# Designing a nanobody against a phage tail assembly protein

The target is a phage tail assembly protein from Pseudomonadota.

Target sequence: MDITLKHPVKLATGQTIGKVTLRRPKVKDLKAAQRVSDKAEEQELALIALLAGLTPEDIEELDLADYKAIAESFRAMLDTQG

Starting nanobody, numbered sequentially along the chain: QVQLQESGGGLVQAGGSLRLSCAASGSLLRYMIVGWYRQAPGKEREFVAGITNVGSTKYADSVKGRFTISRDNDTVYLQMNSLKPEDTAVYYCAADFLPLLSGFGNMAYWGQGTQVTVSS

Modelled complex:
Amino acid sequence: MDITLKHPVKLATGQTIGKVTLRRPKVKDLKAAQRVSDKAEEQELALIALLAGLTPEDIEELDLADYKAIAESFRAMLDTQG
Amino acid sequence: QVQLQESGGGLVQAGGSLRLSCAASGSLLRYMIVGWYRQAPGKEREFVAGITNVGSTKYADSVKGRFTISRDNDTVYLQMNSLKPEDTAVYYCAADFLPLLSGFGNMAYWGQGTQVTVSS
Repeated sequence: MDITLKHPVKLATGQTIGKVTLRRPKVKDLKAAQRVSDKAEEQELALIALLAGLTPEDIEELDLADYKAIAESFRAMLDTQG
Repeated sequence: QVQLQESGGGLVQAGGSLRLSCAASGSLLRYMIVGWYRQAPGKEREFVAGITNVGSTKYADSVKGRFTISRDNDTVYLQMNSLKPEDTAVYYCAADFLPLLSGFGNMAYWGQGTQVTVSS
């Protein structure tokens, strides 16, 4: 799922991106994110970063409205679960 | 699709206790934050208690010291002690994978509810 950023972000690599692509989550992604931190909010950032193919640090640089759109797209992907 | 099921509701005398349970399909609850909410007739639904997937808890002021939320991997519990008639409501379990997005305020998955009635 592609999310167009209203505010392009510069990644740690120096690359600027205007789009984030999320892959569909698997149970192993939930498990991996949970191992990153004992703080629930950090686990969410890690999960979103993992699905986007970015680092949590890159996700932290996003405009808050763009983060919300990305997180809501994750929630929408779960709704198509059959 | 995550399906939640509450149990443990019923009729109890004022001063009594009940324990509510919430479980999710597919053993997914262990990855989720979980909240308990209640709705009395003619009132808006209100937050009662919440627990994160890492065990941090939050309580509404009206239930602090009387209710305790806890969890194991697959089940979340609400121990309700010193019950009062004003605790009478339908109690709902809700869950979400995204604590930062939801904050216990906009939960993605909801159970059907279980009736708790406290008589004087």

All structures and changes in binding here are predictions, not measurements.

1. Problem: The starting nanobody is the incumbent, the best design so far. Is predicted binding preserved, improved, or reduced following T52I? Solution: Reduced. Binder T52, in CDR2, only grazes target A40, and with isoleucine the complex cannot be placed reliably. The added bulk or missing hydroxyl may disturb the loop, but so faint a contact does not explain the loss.

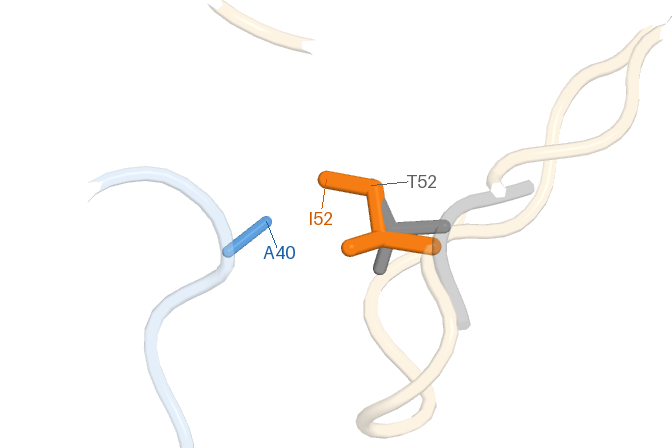
T52I near target A40, with the old side chain gray, the new one orange and target residues blue. In every panel, a dashed line is a polar contact in that particular model; only those that persist from model to model count as bonds in the text.

2. Problem: Can I order F97H without worrying about a predicted loss of binding? Solution: No, binding likely drops sharply. Binder F97, in CDR3, rests against target L30, F74 and L78, a hydrophobic patch on the helices. Histidine leaves the binding mode uncertain. It keeps an aromatic ring, but one probably too small and polar for these neighbors.

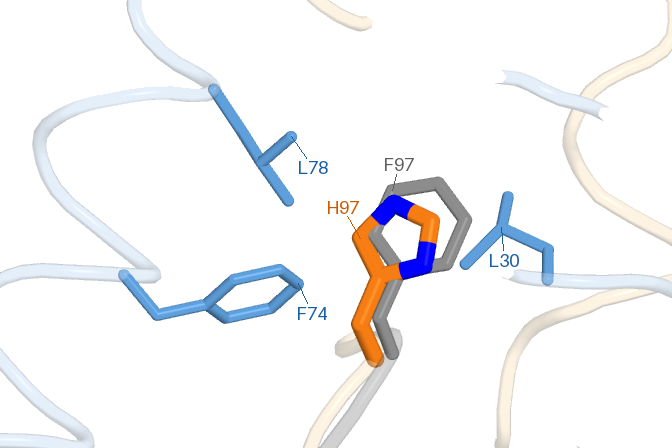
F97H with target L30, F74 and L78.

3. Problem: Could you check whether N53K+F97I+L98I gives the target a stronger predicted partner than the incumbent? Solution: No, a much weaker one. In the incumbent, N53 hydrogen-bonds to target Q43, F97 covers the hydrophobic patch, and L98 lies against target E44, A71 and F74. No dependable arrangement emerges for the variant. Isoleucine is hydrophobic too, so shape may matter at 97 and 98, though the lysine could also be responsible.

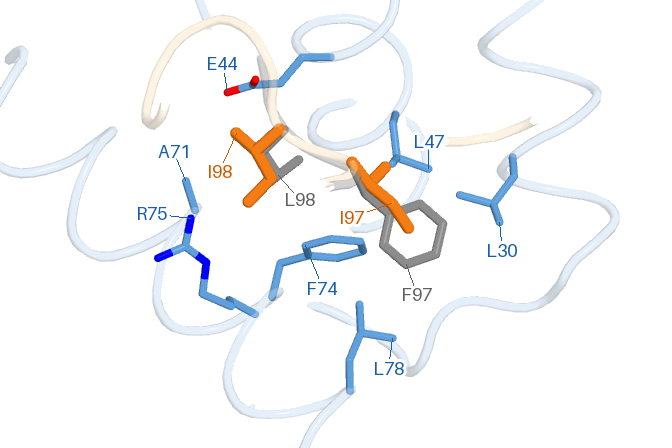
L98I and F97I overlaid on the incumbent's pose, with target residues including L30, E44, A71, F74 and L78.

4. Problem: Is L101H+A108Q predicted to outperform the incumbent at binding? Solution: No, it underperforms badly. In CDR3, binder L101 lies along target K68, A71, E72 and R75, with a backbone hydrogen bond to E44, while binder A108 touches R75. The variant finds no convincing fit. Both edits put polar groups where nonpolar side chains met the target, and either could be the cause.

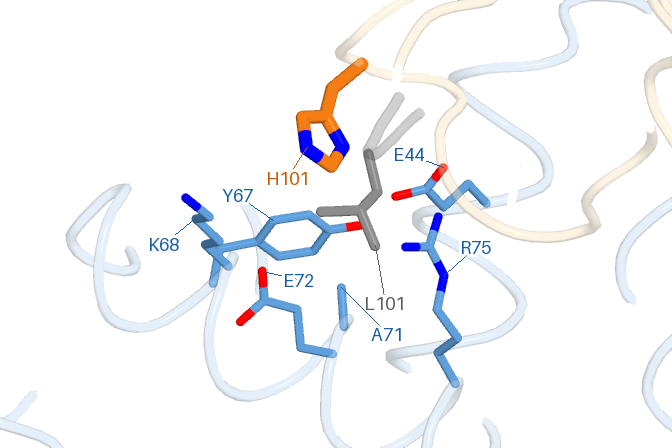
L101H overlaid on the incumbent's pose, with target E44, Y67, K68, A71, E72 and R75.

5. Problem: Is modelled binding preserved, improved, or reduced following P99K? Solution: Reduced. Binder P99, in CDR3, sits against target A40 and E44. Lysine might seem a good match for the nearby glutamate, yet the variant's placement is uncertain. The site may prefer a compact nonpolar side chain to a long, charged one.

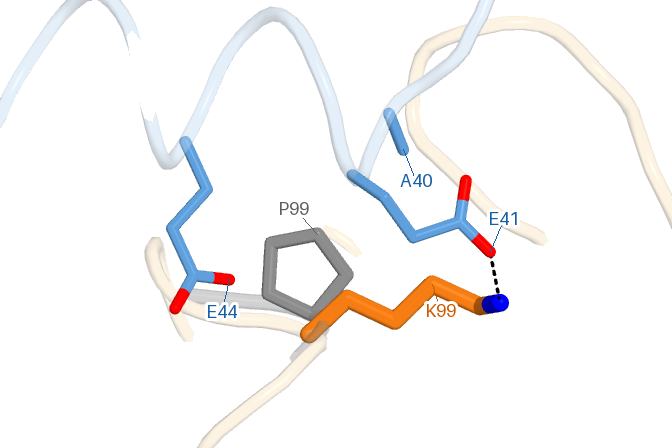
P99K with target A40, E41 and E44.

6. Problem: Can I order Y31Q and expect to keep binding? Solution: No, binding is predicted to drop. Binder Y31, in CDR1, lays its ring against target L30, K31 and Q34. With glutamine, no trustworthy complex is found. A flexible amide is probably a poor substitute for a broad ring against leucine and the carbon stems of lysine and glutamine.

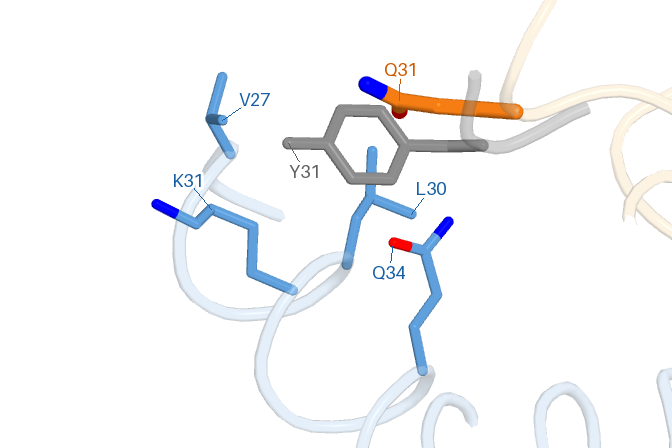
Y31Q with target V27, L30, K31 and Q34.

7. Problem: Does Y31M+L98Y+P99N give the target a stronger predicted partner? Solution: No, a far weaker one. The variant removes the ring beside target L30 and K31, adds a bulky, hydroxyl-bearing ring where the binder meets target A71 and F74, and makes the residue beside target A40 polar. Its position on the target is unresolved, and the effects cannot be separated.

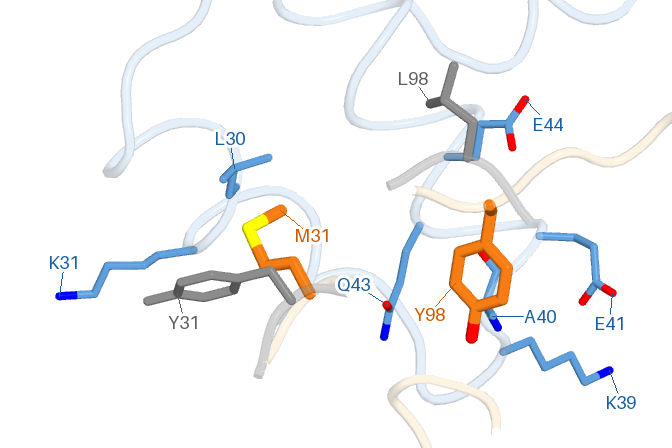
Y31M and L98Y overlaid on the incumbent's pose, with target residues including L30, K31, A40, Q43 and E44.

8. Problem: Does R30K outperform the incumbent in predicted binding? Solution: No, they perform about alike. Binder R30, in CDR1, just brushes target Q34, whereas the lysine hydrogen-bonds to it through the backbone. That bond needs no particular side chain, and the positive charge is retained, which may explain the tie. The incumbent keeps arginine.

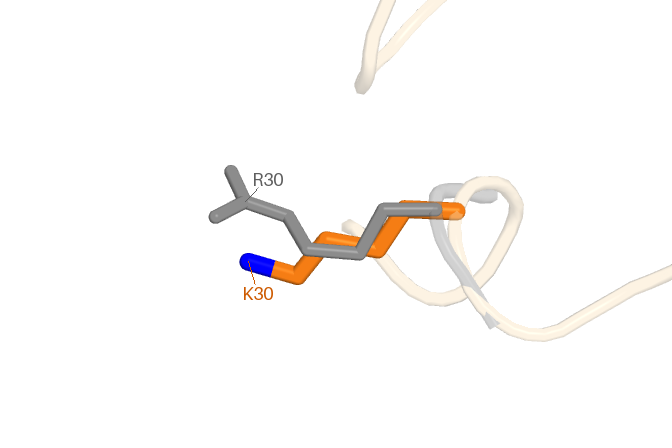
R30K, with no target residue close enough to be drawn.

9. Problem: Is computed binding preserved, improved, or reduced following V54R+F97V+Y109L? Solution: Greatly reduced. Binder V54, in CDR2, contacts D38 in a target loop, and binder Y109, in CDR3, skims target L78 and D79. Arginine could in principle pair with D38, but the variant cannot be positioned with confidence. Valine may be too small to replace F97 on the hydrophobic patch, although that edit is not isolated here.

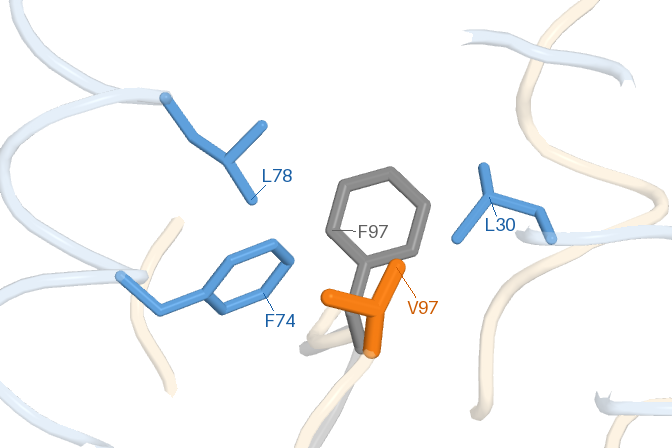
F97V with target L30, F74 and L78.

10. Problem: Can I order L28I+F97Q without fearing a predicted loss of binding? Solution: No, binding likely falls steeply. Binder L28, in CDR1, hardly reaches target L30, while F97 contacts L30, F74 and L78. No reliable complex results. Glutamine on that nonpolar surface is the likelier culprit, given F97H, but L28I may contribute.

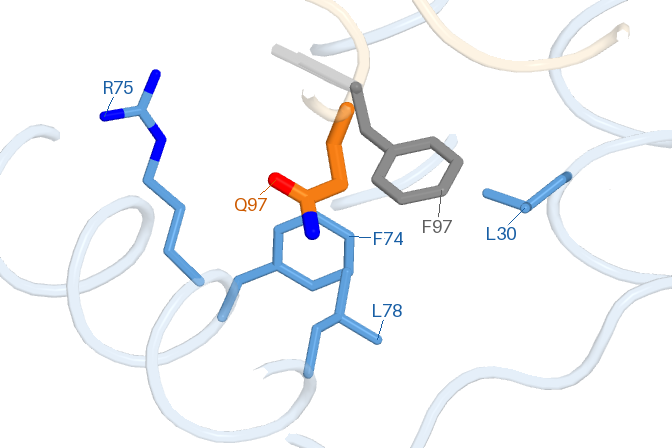
F97Q with target L30, F74, R75 and L78.

11. Problem: Could you check whether L100H+Y109D makes a stronger partner in the prediction? Solution: No, a much weaker one. Binder L100, in CDR3, nestles among target E41, E44, L45 and Y67, and its backbone hydrogen-bonds to E44. The variant's binding mode is unclear. Histidine may suit L45 and Y67 poorly, and aspartate at binder position 109 could repel target D79.

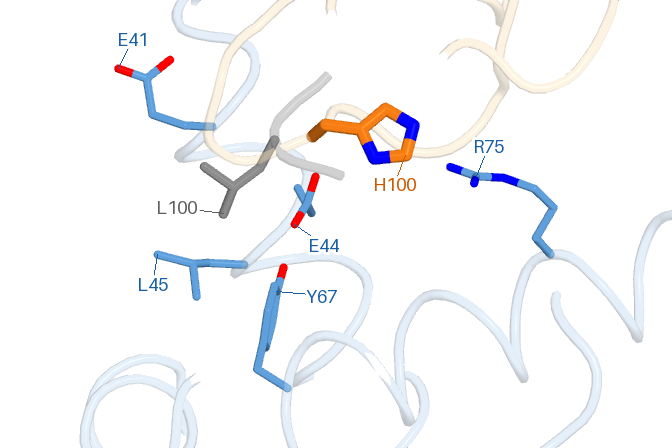
L100H with target E41, E44, L45, Y67 and R75.

12. Problem: Is Y31F+L98F expected to outperform the incumbent at binding? Solution: No, they come out about even. Binder F98 keeps leucine's contacts and also reaches target I48 and R75, but binder F31 makes no consistent contact. Elsewhere, binder T52 gains target A40 and binder L101 trades A71 for Y67, while F97 loses target L30 and L100 stops packing against E44. The larger ring seems to rearrange the interface without net benefit. Neither edit is adopted here.

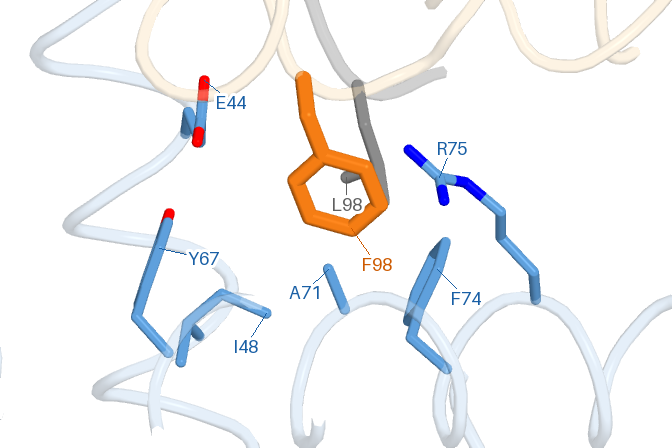
L98F with target E44, I48, Y67, A71, F74 and R75.

13. Problem: Is predicted binding preserved, improved, or reduced following Y31F+N53M? Solution: Improved. Binder F31 now keeps tyrosine's contacts with target L30, K31 and Q34, suggesting that the hydroxyl is dispensable. Binder M53 gives up asparagine's hydrogen bond to target Q43 and lies against A40. Both edits make the surface more hydrophobic, though neither can take sole credit. This variant becomes the incumbent.

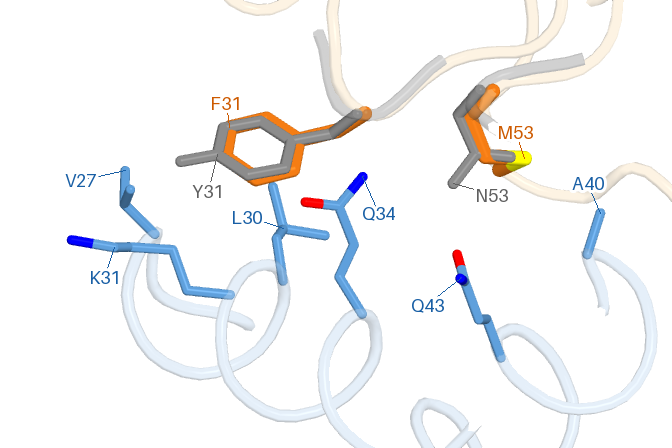
Y31F and N53M with target V27, L30, K31, Q34, A40 and Q43.

14. Problem: Can I order V54G+P99V+L100I without expecting to lose binding? Solution: Yes, binding is predicted to improve. Binder G54 retains only a faint touch on target D38. V99 meets target A40 and E41 and forms a backbone hydrogen bond to E44, plausibly because valine has the amide hydrogen that proline lacks. I100 keeps leucine's contacts, while binder L101 gains target Y67 and leaves A71, E72 and R75. The new bond is an attractive explanation, but the gain belongs to the combination, and all three edits carry forward.

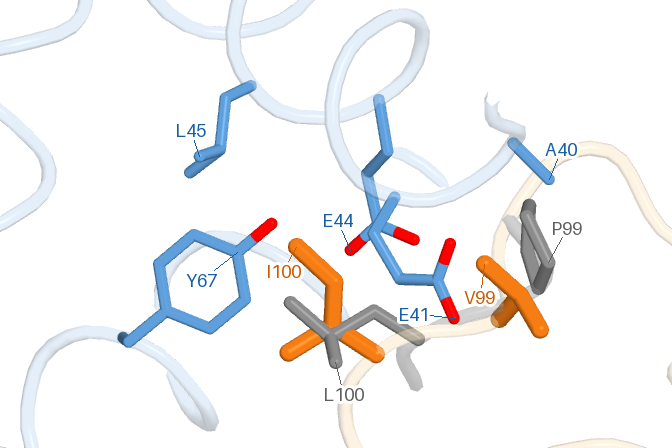
L100I and P99V with target A40, E41, E44, L45 and Y67.

15. Problem: Does Y109I give the target a stronger predicted partner than the incumbent? Solution: No, a roughly equivalent one. In this incumbent, binder Y109 hydrogen-bonds to target D79, whereas isoleucine makes no lasting contact. The bond evidently contributes little, perhaps because water can replace it. Tyrosine stays.

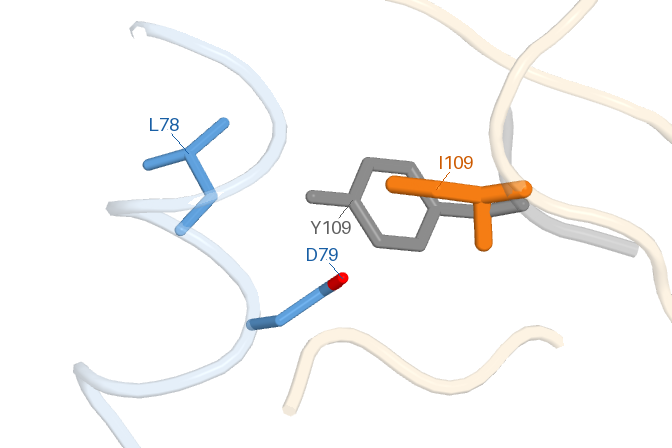
Y109I with target L78 and D79.

16. Problem: Does G54T+I100L outperform the incumbent in modelled binding? Solution: No, it underperforms by a wide margin. Binder G54 lies near target D38, and I100 sits among target E41, E44, L45 and Y67. The variant has no credible placement. Earlier designs accommodated leucine at 100 and valine, which resembles threonine in shape, at 54. The effect may depend on the surrounding edits, and the contacts do not explain it.

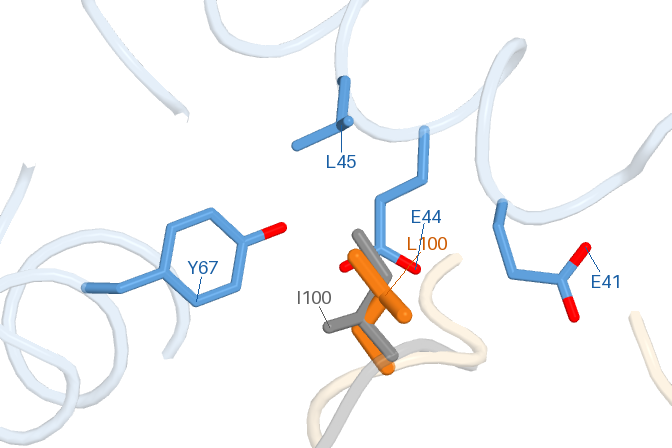
I100L with target E41, E44, L45 and Y67.

17. Problem: Is predicted binding preserved, improved, or reduced following M53T? Solution: Improved. Binder M53 rests on target A40 and Q43 in the incumbent, and threonine instead hydrogen-bonds to Q43. The original asparagine also made such a bond, so the bond alone is unlikely to be the whole explanation. Threonine's compact shape may suit the loop as it now stands. The edit is kept.

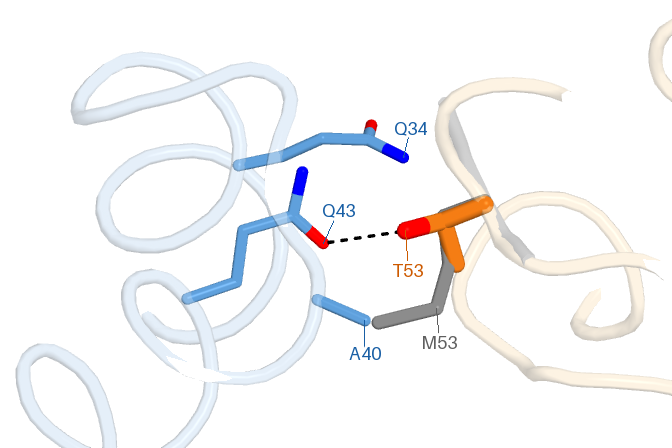
M53T with target Q34, A40 and Q43.

The best design overall carries Y31F+N53T+V54G+P99V+L100I. It is predicted to bind far better than the starting nanobody, and its interface is modelled with confidence.

Final sequence: QVQLQESGGGLVQAGGSLRLSCAASGSLLRFMIVGWYRQAPGKEREFVAGITTGGSTKYADSVKGRFTISRDNDTVYLQMNSLKPEDTAVYYCAADFLVILSGFGNMAYWGQGTQVTVSS

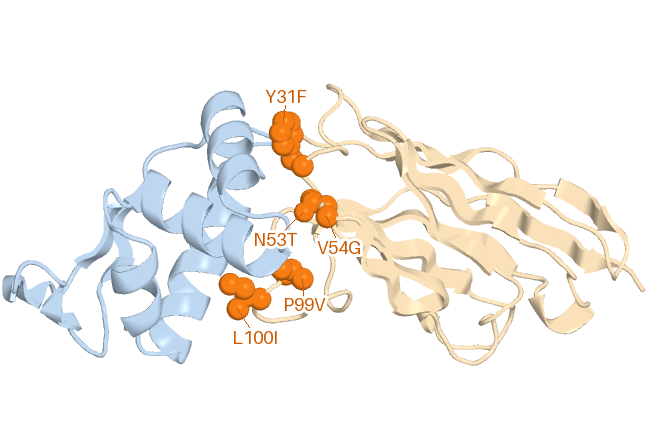
The final complex, with the target pale blue, the binder pale orange and side chains that differ from the start as orange spheres.

The predictions favor a hydrophobic CDR3 laid against the target's helices. Binder position 97 wants phenylalanine on target L30, F74 and L78, as every variant replacing it fares much worse. Leucine suits 98, beside target A71 and F74, and 101, beside Y67 and K68. Valine at 99 and isoleucine at 100 work together with glycine at 54, covering target A40, E41, L45 and Y67 while their backbones hydrogen-bond to E44. Target R75 is held by a salt bridge from binder D96, a backbone hydrogen bond from N106 and contact with A108, though D96 and N106 are never varied.

Outside CDR3, the predictions favor an aromatic ring at binder position 31, against target L30, K31 and Q34, and a small hydrogen-bonding side chain at 53, facing target Q43. Binder positions 30 and 109 tolerate lysine and isoleucine, respectively, with no clear gain.

They disfavor isoleucine at 52, glutamine at 31, and polar or charged replacements across binder positions 97 to 101, although the evidence at 98, 100 and 101 comes only from combined edits. Even beside the target's glutamates, the modelled interface prefers compact nonpolar side chains and backbone hydrogen bonds to an added positive charge.